Designing a minibinder against 3 beta-hydroxysteroid dehydrogenase from Pseudomonadota

Target sequence: MTNTQDNARSILVIGATGPTGIEICKQALAAGMKVRVLVRTPSRLPADLSSRLEVMQGDVLNSDAMIAATRGMDAVVSALGTPLQRTPVTLLSRGTQNIMQAMGQTGVSRLLCITGMGAGDSRGHGGFLYDRVILPLLLGQIYIDKDRQEQLVRASNLDWTLIRPAFLTNGVKTGQYRCIGQFEKHDRMGKISRADVAHFVVQELQRGEYLRQVANLSY

Starting binder, the first reference: QSAEELLEWMMEVIAASYKAIEEEFKSDGPGAEELFKEMEELFEKFMEKLMEILDDDDDDEDAKEYMMELLFEYFHDLEDLFESFMEEEY

Predicted starting complex, target first:
């Protein structure tokens, strides 16, 4: 028994000014969802997109702002990102902790959390240069924090899905990519467009096929 | 960090990538020569696009974003190139 008109899904997107977050917002709106965003700098949103969103100004690290943004939502999607840096990164794990606390206080249980290739058991599956050079020398601090982020989510009682895209590109939406659950020894992740990551997010919001599971996305 | 500091860091990682490929690749003369020739072509294209970014009037934060996107595209292409030459040994 379904009624598609009574319960239009309302989602909160964190990291909506980033290129992956923008694609998620666009595709969720196209699927008929109501989309709220919490952003530090609303002017960084494309104007034509911003007019179709419920825009709240605030910082993911502000607990009151996160609680206000989360209230009344059916799900939270985190596309939280951070600049490259050689010094320790804590934004991803601390931001995720605040998201999860707000979800607990507001009764929202569905979380889609985007991390990346190299987190958790995807480590070692990115290719020779990625695994040996790029991850340790360029992305090391970020991925220490992405591992913390994943640990927090896995330990929770939320209805979570962890999403690990391969190398992100700005290609078109194809709807055709691999969703790898468990790695075989020689499995390699390659690349995937941000449009196809957003395709997976919207589809998963509708289908719930990866509840409390990890989806590694790659062509 | 500034765009200049990011550039220096990027160059360090690119140099480490070249060193890693040189240490791993085991090929008789012509294969190695062709690989490194194609690596040079990729690097030249990367540098050309990088100079366009640095010559623009964009602010420092926008430039850094474009530099990062370009860098990851370059690394993916370099990985693909290396893998194609390693497959010839099978």
């Amino acid at each position: 028994m379904t009624n598609t008109q009574d319960n239009a899904r309302s989602i909160l997107v964190i990291g909506a000014t980033g290129p992956t977050g923008i694609e998620i917002c666009k595709q969720a709106l196209a699927a008929g969802m109501k989309v709220r965003v919490l952003v530090r700098t609303p002017s960084r949103l494309p104007a034509d997109l911003s007019s179709r969103l419920e825009v709240m100004q605030g910082d993911v690290l502000n607990s009151d702002a996160m609680i206000a943004a989360t209230r009344g939502m059916d799900a939270v999607v985190s596309a939280l990102g951070t600049p490259l840096q050689r010094t320790p990164v804590t934004l991803l794990s601390r931001g995720t902790q605040n998201i999860m606390q707000a979800m607990g206080q507001t009764g929202v249980s569905r979380l889609l959390c985007i991390t990346g290739m190299g987190a958790g058991d995807s480590r070692g599956h990115g290719g020779f240069l990625y695994d040996r050079v790029i991850l340790p020398l360029l992305l090391g601090q970020i991925y220490i924090d992405k591992d913390r982020q994943e640990q927090l989510v896995r330990a929770s009682n939320l209805d979570w899905t962890l999403i690990r895209p391969a190398f992100l590109t700005n290609g078109v939406k194809t709807g055709q990519y691999r969703c790898i659950g468990q790695f075989e020894k020689h499995d390699r992740m390659g690349k995937i467009s941000r449009a196809d990551v957003a395709h997976f997010v919207v589809q998963e919001l509708q289908r719930g096929e990866y509840l409390r599971q990890v989806a590694n996305l790659s062509y | 960090q500034s765009a200049e500091e990011l550039l220096e860091w990027m160059m360090e990682v690119i140099a480490a990538s070249y060193k890693a490929i040189e240490e791993e690749f085991k090929s008789d003369g012509p294969g190695a020569e062709e690989l490194f020739k194609e690596m040079e072509e990729l690097f030249e294209k990367f540098m050309e696009k990088l100079m366009e970014i640095l010559d623009d009037d964009d602010d420092d934060e926008d430039a850094k974003e474009y530099m990062m996107e370009l860098l990851f595209e370059y690394f993916h292409d370099l990985e693909d190139l290396f893998e194609s030459f390693m497959e010839e040994e099978y």

Every structure and outcome below was predicted by a model, and nothing was measured in a laboratory.

1. The binder's glutamine 1 went to lysine, phenylalanine 72 to leucine and glutamate 83 to glutamine. On the target, Gln1 had hydrogen-bonded to the Leu84 backbone, Phe72 had rested against Leu138, Leu139 and Phe167, and Glu83 had paired with Arg188. Predicted binding was weaker. All three interactions faded, probably because leucine underfilled the hydrophobic patch and glutamine lacked a charge, though the blame could not be divided.

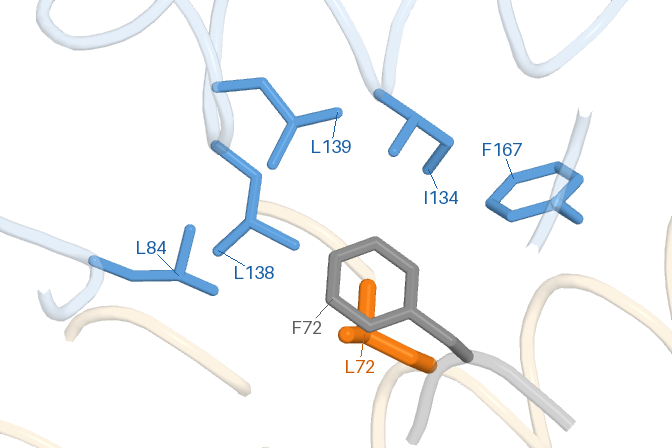
Phenylalanine 72 to leucine near Leu138, Leu139 and Phe167, with the old side chain gray, the new one orange and target residues blue. Here and below, any dashes link polar atoms that lie close in one sampled model; the text counts only contacts that most of the models share.

2. Valine 13, lying against target Leu137 and Leu138, became tryptophan, and glutamate 83, the partner of target Arg188, became proline. The predicted effect was strongly negative. The model could not place this binder reliably. Tryptophan may have been too bulky, or proline may have disrupted the third helix.

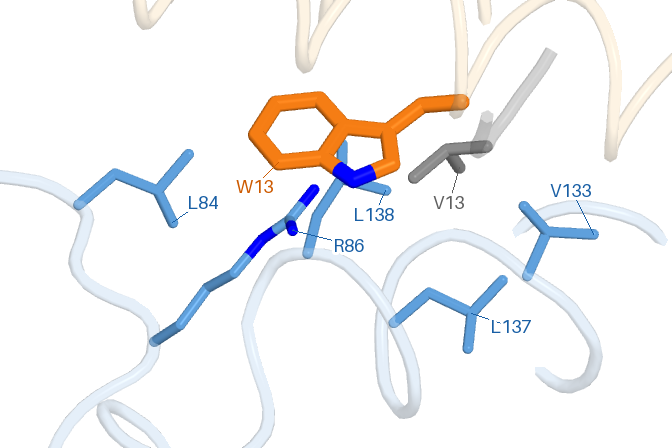
Valine 13 to tryptophan beside target Leu137 and Leu138.

3. This mutant changed glutamine 1 to methionine and histidine 76 to glycine. The old residues had touched target Leu84 and target Phe167 and Lys191, respectively. Predicted binding was stronger, and both replacements entered the reference. Met1 only grazed Leu84, but the Gly76 backbone hydrogen-bonded to Lys191 and the binder's Asp80 gained a salt bridge with it. Removing the histidine ring plausibly let that lysine approach.

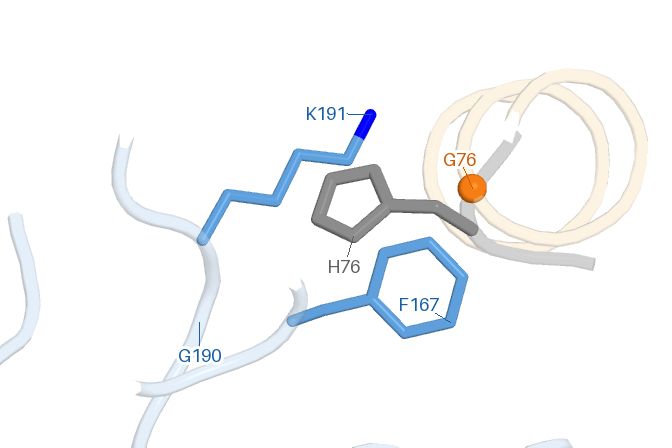
Histidine 76 to glycine near target Phe167 and Lys191.

4. Methionine 1, which brushed target Leu84, reverted to glutamine, while valine 13, against target Leu137 and Leu138, changed to lysine. The mutant was much less likely to bind, by the model. No dependable binding position emerged. Since the starting binder had tolerated Gln1, the likelier cause was a charge forced against two leucines.

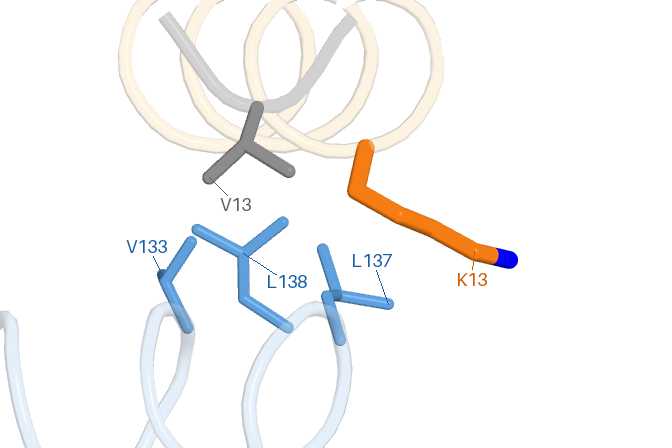
Valine 13 to lysine beside target Leu137 and Leu138.

5. The third helix received phenylalanine 72 to tyrosine, leucine 78 to phenylalanine and glutamate 83 to threonine. Phe72 had now reached target Leu84, Leu138, Leu139 and Phe167, Leu78 had met target Leu129, and Glu83 had made only glancing contact. The set was expected to hurt. Phe78 retained Leu129, but Tyr72 kept only Phe167, suggesting that a hydroxyl suited this greasy patch poorly.

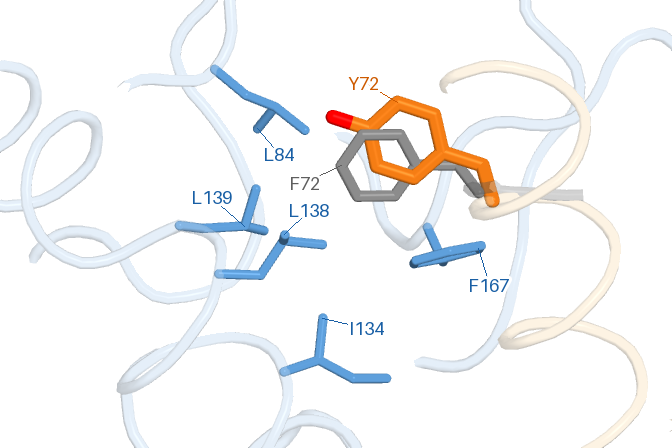
Phenylalanine 72 to tyrosine among target Leu84, Leu138, Leu139 and Phe167.

6. Methionine 1, at the edge of target Leu84, went to glutamate, and phenylalanine 75, against target Ile134, to tryptophan. Predicted binding was far weaker. Glu1 found no stable partner. Trp75 reached target Leu129, Val133 and Ile134, but the binder's Leu71 lost target Leu138. The larger ring may have wedged the surfaces apart.

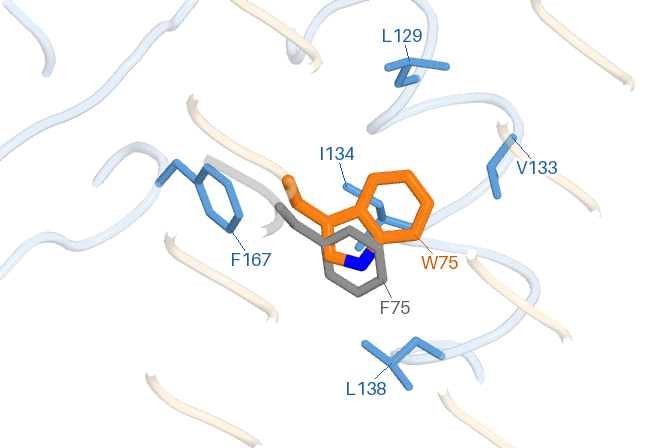
Phenylalanine 75 to tryptophan near target Leu129, Val133 and Ile134.

7. Two residues flanking target Phe128 were replaced: glutamate 24 to arginine and phenylalanine 82 to tyrosine. The predicted effect was neutral, and the reference stayed. Tyr82 kept the contact while Arg24 largely lost it, so this edge of the interface seemed forgiving.

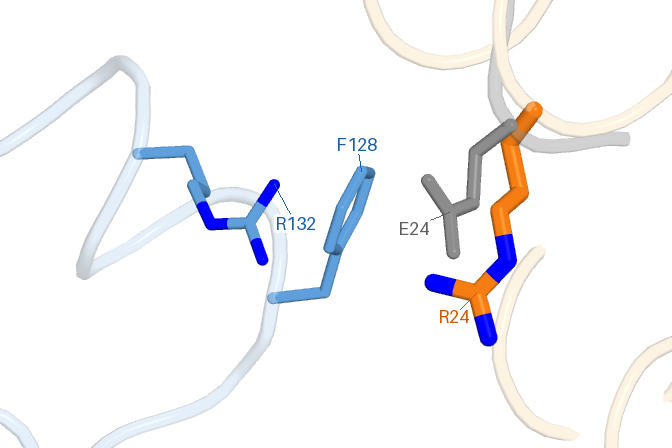
Glutamate 24 to arginine near target Phe128 and Arg132.

8. Phenylalanine 72 went to leucine and glycine 76 to tyrosine. Phe72 had covered the target's patch around Leu138, and Gly76 had hydrogen-bonded to target Lys191. By the model, this mutant was less likely to bind. Leu72 held only target Phe167. Tyr76 touched target Phe167, Gly190 and Lys191, but the binder's Asp80 lost its salt bridge, consistent with a ring at 76 obstructing the lysine.

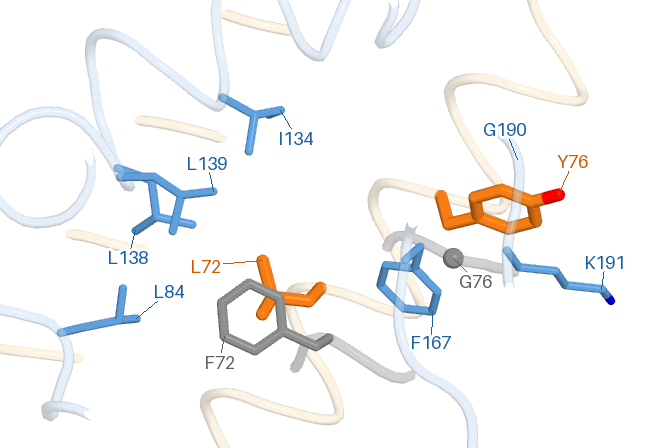
Phenylalanine 72 to leucine and glycine 76 to tyrosine near target Leu138, Phe167 and Lys191.

9. The replacements were alanine 20 to leucine, aspartate 62 to serine and phenylalanine 75 to leucine. Ala20 had touched target Phe128, Phe75 had touched target Ile134, and Asp62 had lacked a regular partner. Predicted binding was essentially unchanged, so none was kept. Leu20 added target Arg132 and Val133, and Leu75 retained Ile134, but the binder's Val13 lost target Leu137. Gains and losses perhaps cancelled.

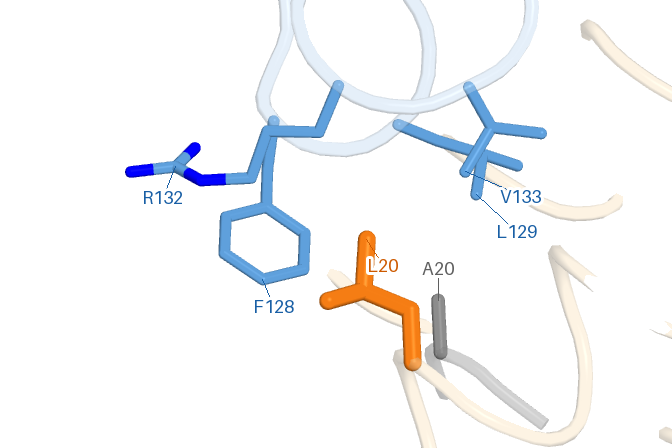
Alanine 20 to leucine near target Phe128, Arg132 and Val133.

10. Leucine 6, which skimmed target Leu84, became methionine, and aspartate 80, paired with target Lys191, became arginine. The predicted effect was negative. Met6 made no lasting contact, Arg80 put a positive charge beside the lysine, and the binder's Gly76 lost its hydrogen bond. Repulsion was the likely explanation.

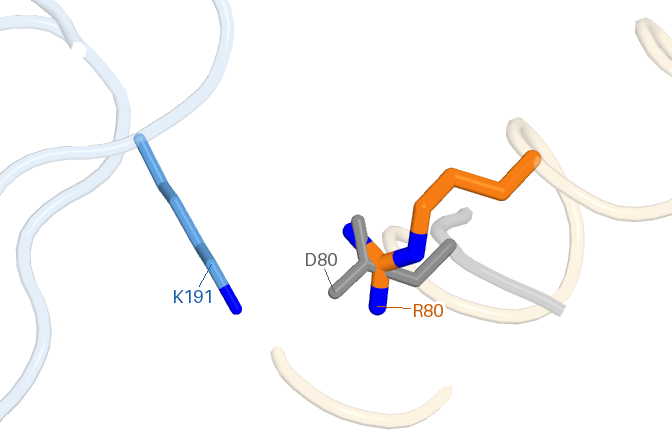
Aspartate 80 to arginine beside target Lys191.

11. This mutant combined tryptophan 9 to arginine, glutamate 12 to aspartate and glutamate 69 to valine. Trp9 had lain against target Leu84, Gln85, Arg86 and Leu138 and hydrogen-bonded to the Leu137 backbone. Glu12 had paired with Arg86, and Glu69 had grazed target Pro19. The combination was expected to hurt badly. Arg9 kept the hydrogen bond but stood near the like charge of Arg86, and the shorter Asp12 lost its pairing. These changes probably outweighed new contacts such as that of Val69 with target Asn170.

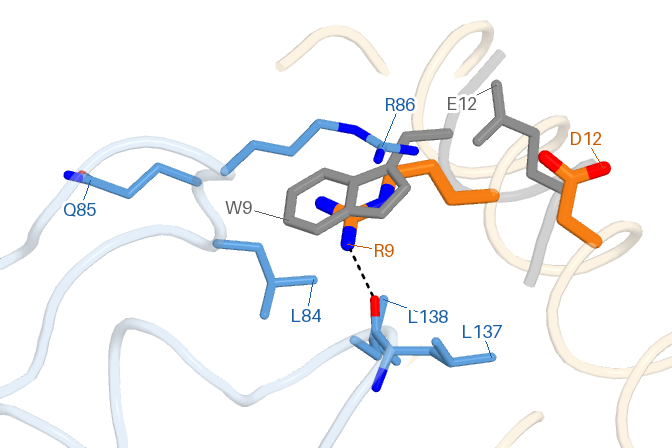
Tryptophan 9 to arginine and glutamate 12 to aspartate around target Arg86.

12. Tryptophan 9 went to phenylalanine, glutamate 40 to methionine and glutamate 79 to methionine. Trp9 had bridged the target's Leu84 loop and Leu137 helix, Glu40 had been free of the target, and Glu79 had hydrogen-bonded to the backbone of target Phe128, Leu129 and Tyr130. Predicted binding came out weaker. Met79 traded those bonds for hydrophobic contact with target Leu129, Ile134 and Phe167. Phe9, smaller and without a ring NH, lost Leu84, Gln85 and the Leu137 hydrogen bond. Either change could have been costly.

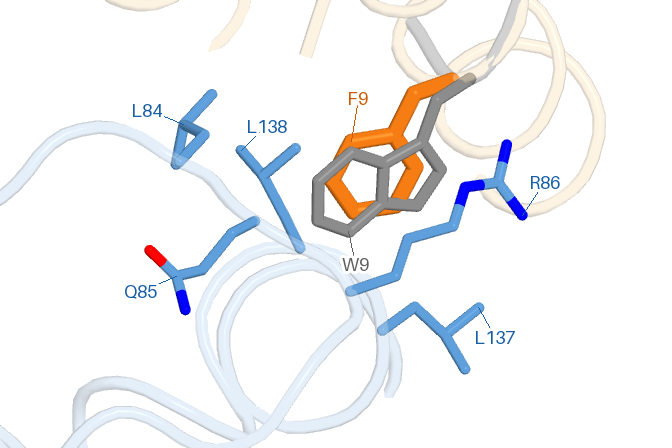
Tryptophan 9 to phenylalanine near target Leu84, Arg86 and Leu137.

13. Serine 17 went to alanine, methionine 68 to alanine and glutamate 79 to methionine. Ser17 had brushed target Leu129 and Val133, Met68 had touched target Leu84, and Glu79 had bonded to the target backbone around Leu129. The predicted effect was positive, and this mutant became the reference. The alanines kept the old contacts, Met79 again met target Leu129, Ile134 and Phe167, and the binder's Phe75 gained target Leu138. Better hydrophobic packing may have helped, though no replacement was isolated. With Met79 tolerated here, Phe9 became the likelier culprit in mutant 12.

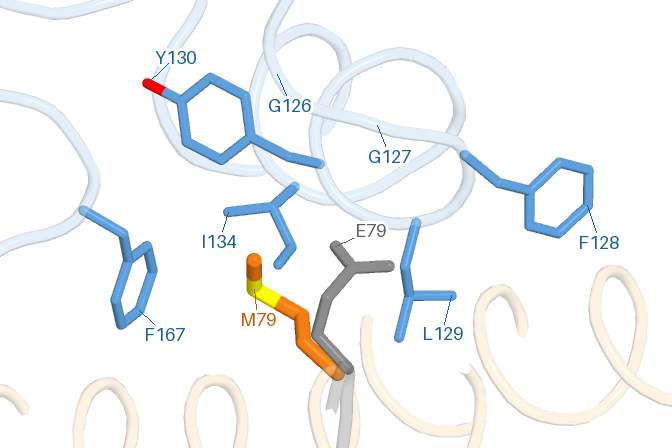
Glutamate 79 to methionine among target Leu129, Ile134 and Phe167.

14. The first helix received leucine 6 to phenylalanine, alanine 20 to glycine and glutamate 24 to aspartate. Leu6 had grazed target Leu84, and the other two had rested on target Phe128. Binding was predicted to be much weaker. Phe6 met Leu84 and Asp24 paired with target Arg132, but Gly20 nearly lost Phe128, while the binder's Ala68 and Phe75 lost target Leu84 and Leu138, respectively. Phe6 may have displaced its neighbors, and glycine and aspartate may have loosened the helix.

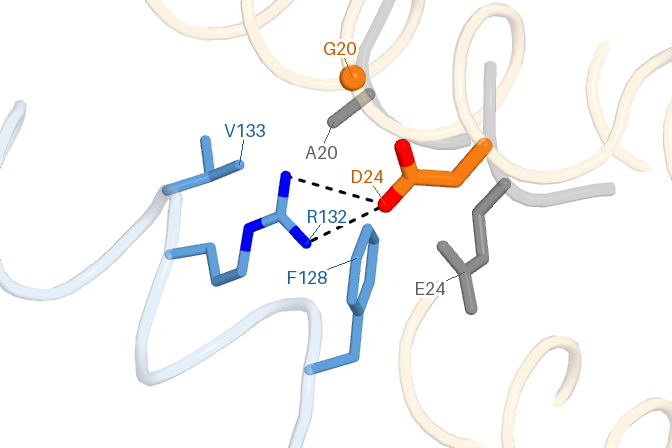
Alanine 20 to glycine and glutamate 24 to aspartate near target Phe128 and Arg132.

15. In the second helix, glutamate 33 became alanine and glutamate 38 became arginine. Neither had engaged the target. The model predicted no real difference, and the reference stood. The new residues also stayed clear of the target, which presumably explained the result.

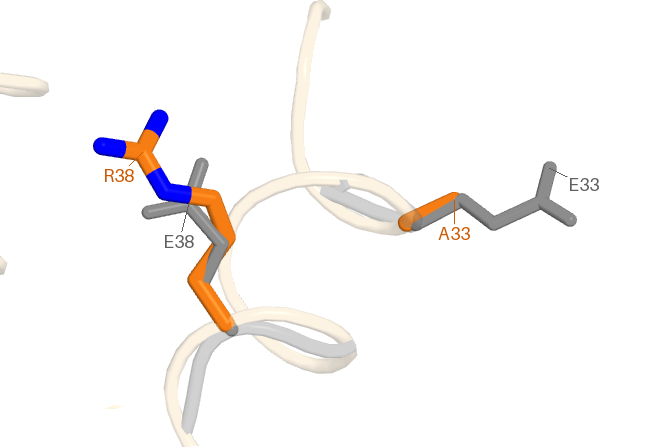
Glutamate 33 to alanine and glutamate 38 to arginine, with no target residue close enough to draw.

Mutant 13 was the best overall, with a confidently modelled interface and stronger predicted binding than the start. It carried Met1, Ala17, Ala68, Gly76 and Met79.

Final binder: MSAEELLEWMMEVIAAAYKAIEEEFKSDGPGAEELFKEMEELFEKFMEKLMEILDDDDDDEDAKEYMAELLFEYFGDLMDLFESFMEEEY

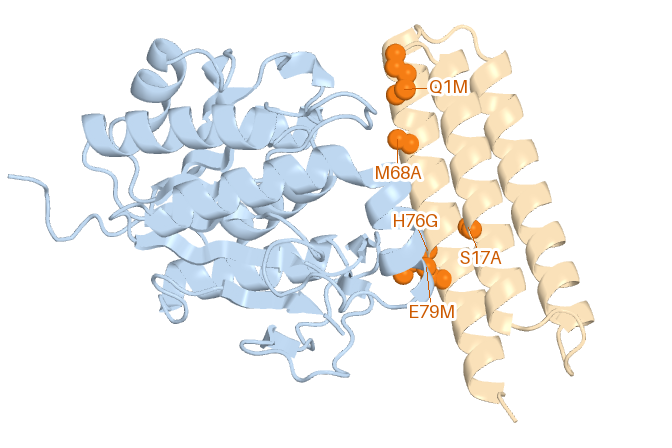
The final complex, with the target pale blue, the binder pale orange and side chains that differ from the start as orange spheres.

The predictions favored a fitted hydrophobic core on the binder's first and third helices: Trp9 between target Leu84 and Leu137, compact Val13 against target Leu137 and Leu138, and Phe72, Phe75 and Met79 across target Ile134, Leu138, Leu139 and Phe167. Binder Ile21 and Leu78 covered target Leu129, while Ala20, Glu24 and Phe82 flanked target Phe128. Around this core, acidic binder residues met target cations: Glu12 with Arg86, Asp80 with Lys191, Glu83 with Arg188 and, in the final model, Asp62 and Glu65 with Arg44. Glycine at 76 appeared to leave room for Lys191.

Because replacements always came in groups, the warnings remained inferences. The predictions disfavored binders with positive charge at 9, 13 or 80, tryptophan at 13 or 75, a ring at 76, glycine at 20, proline at 83, or any tested substitute for Trp9 or Phe72.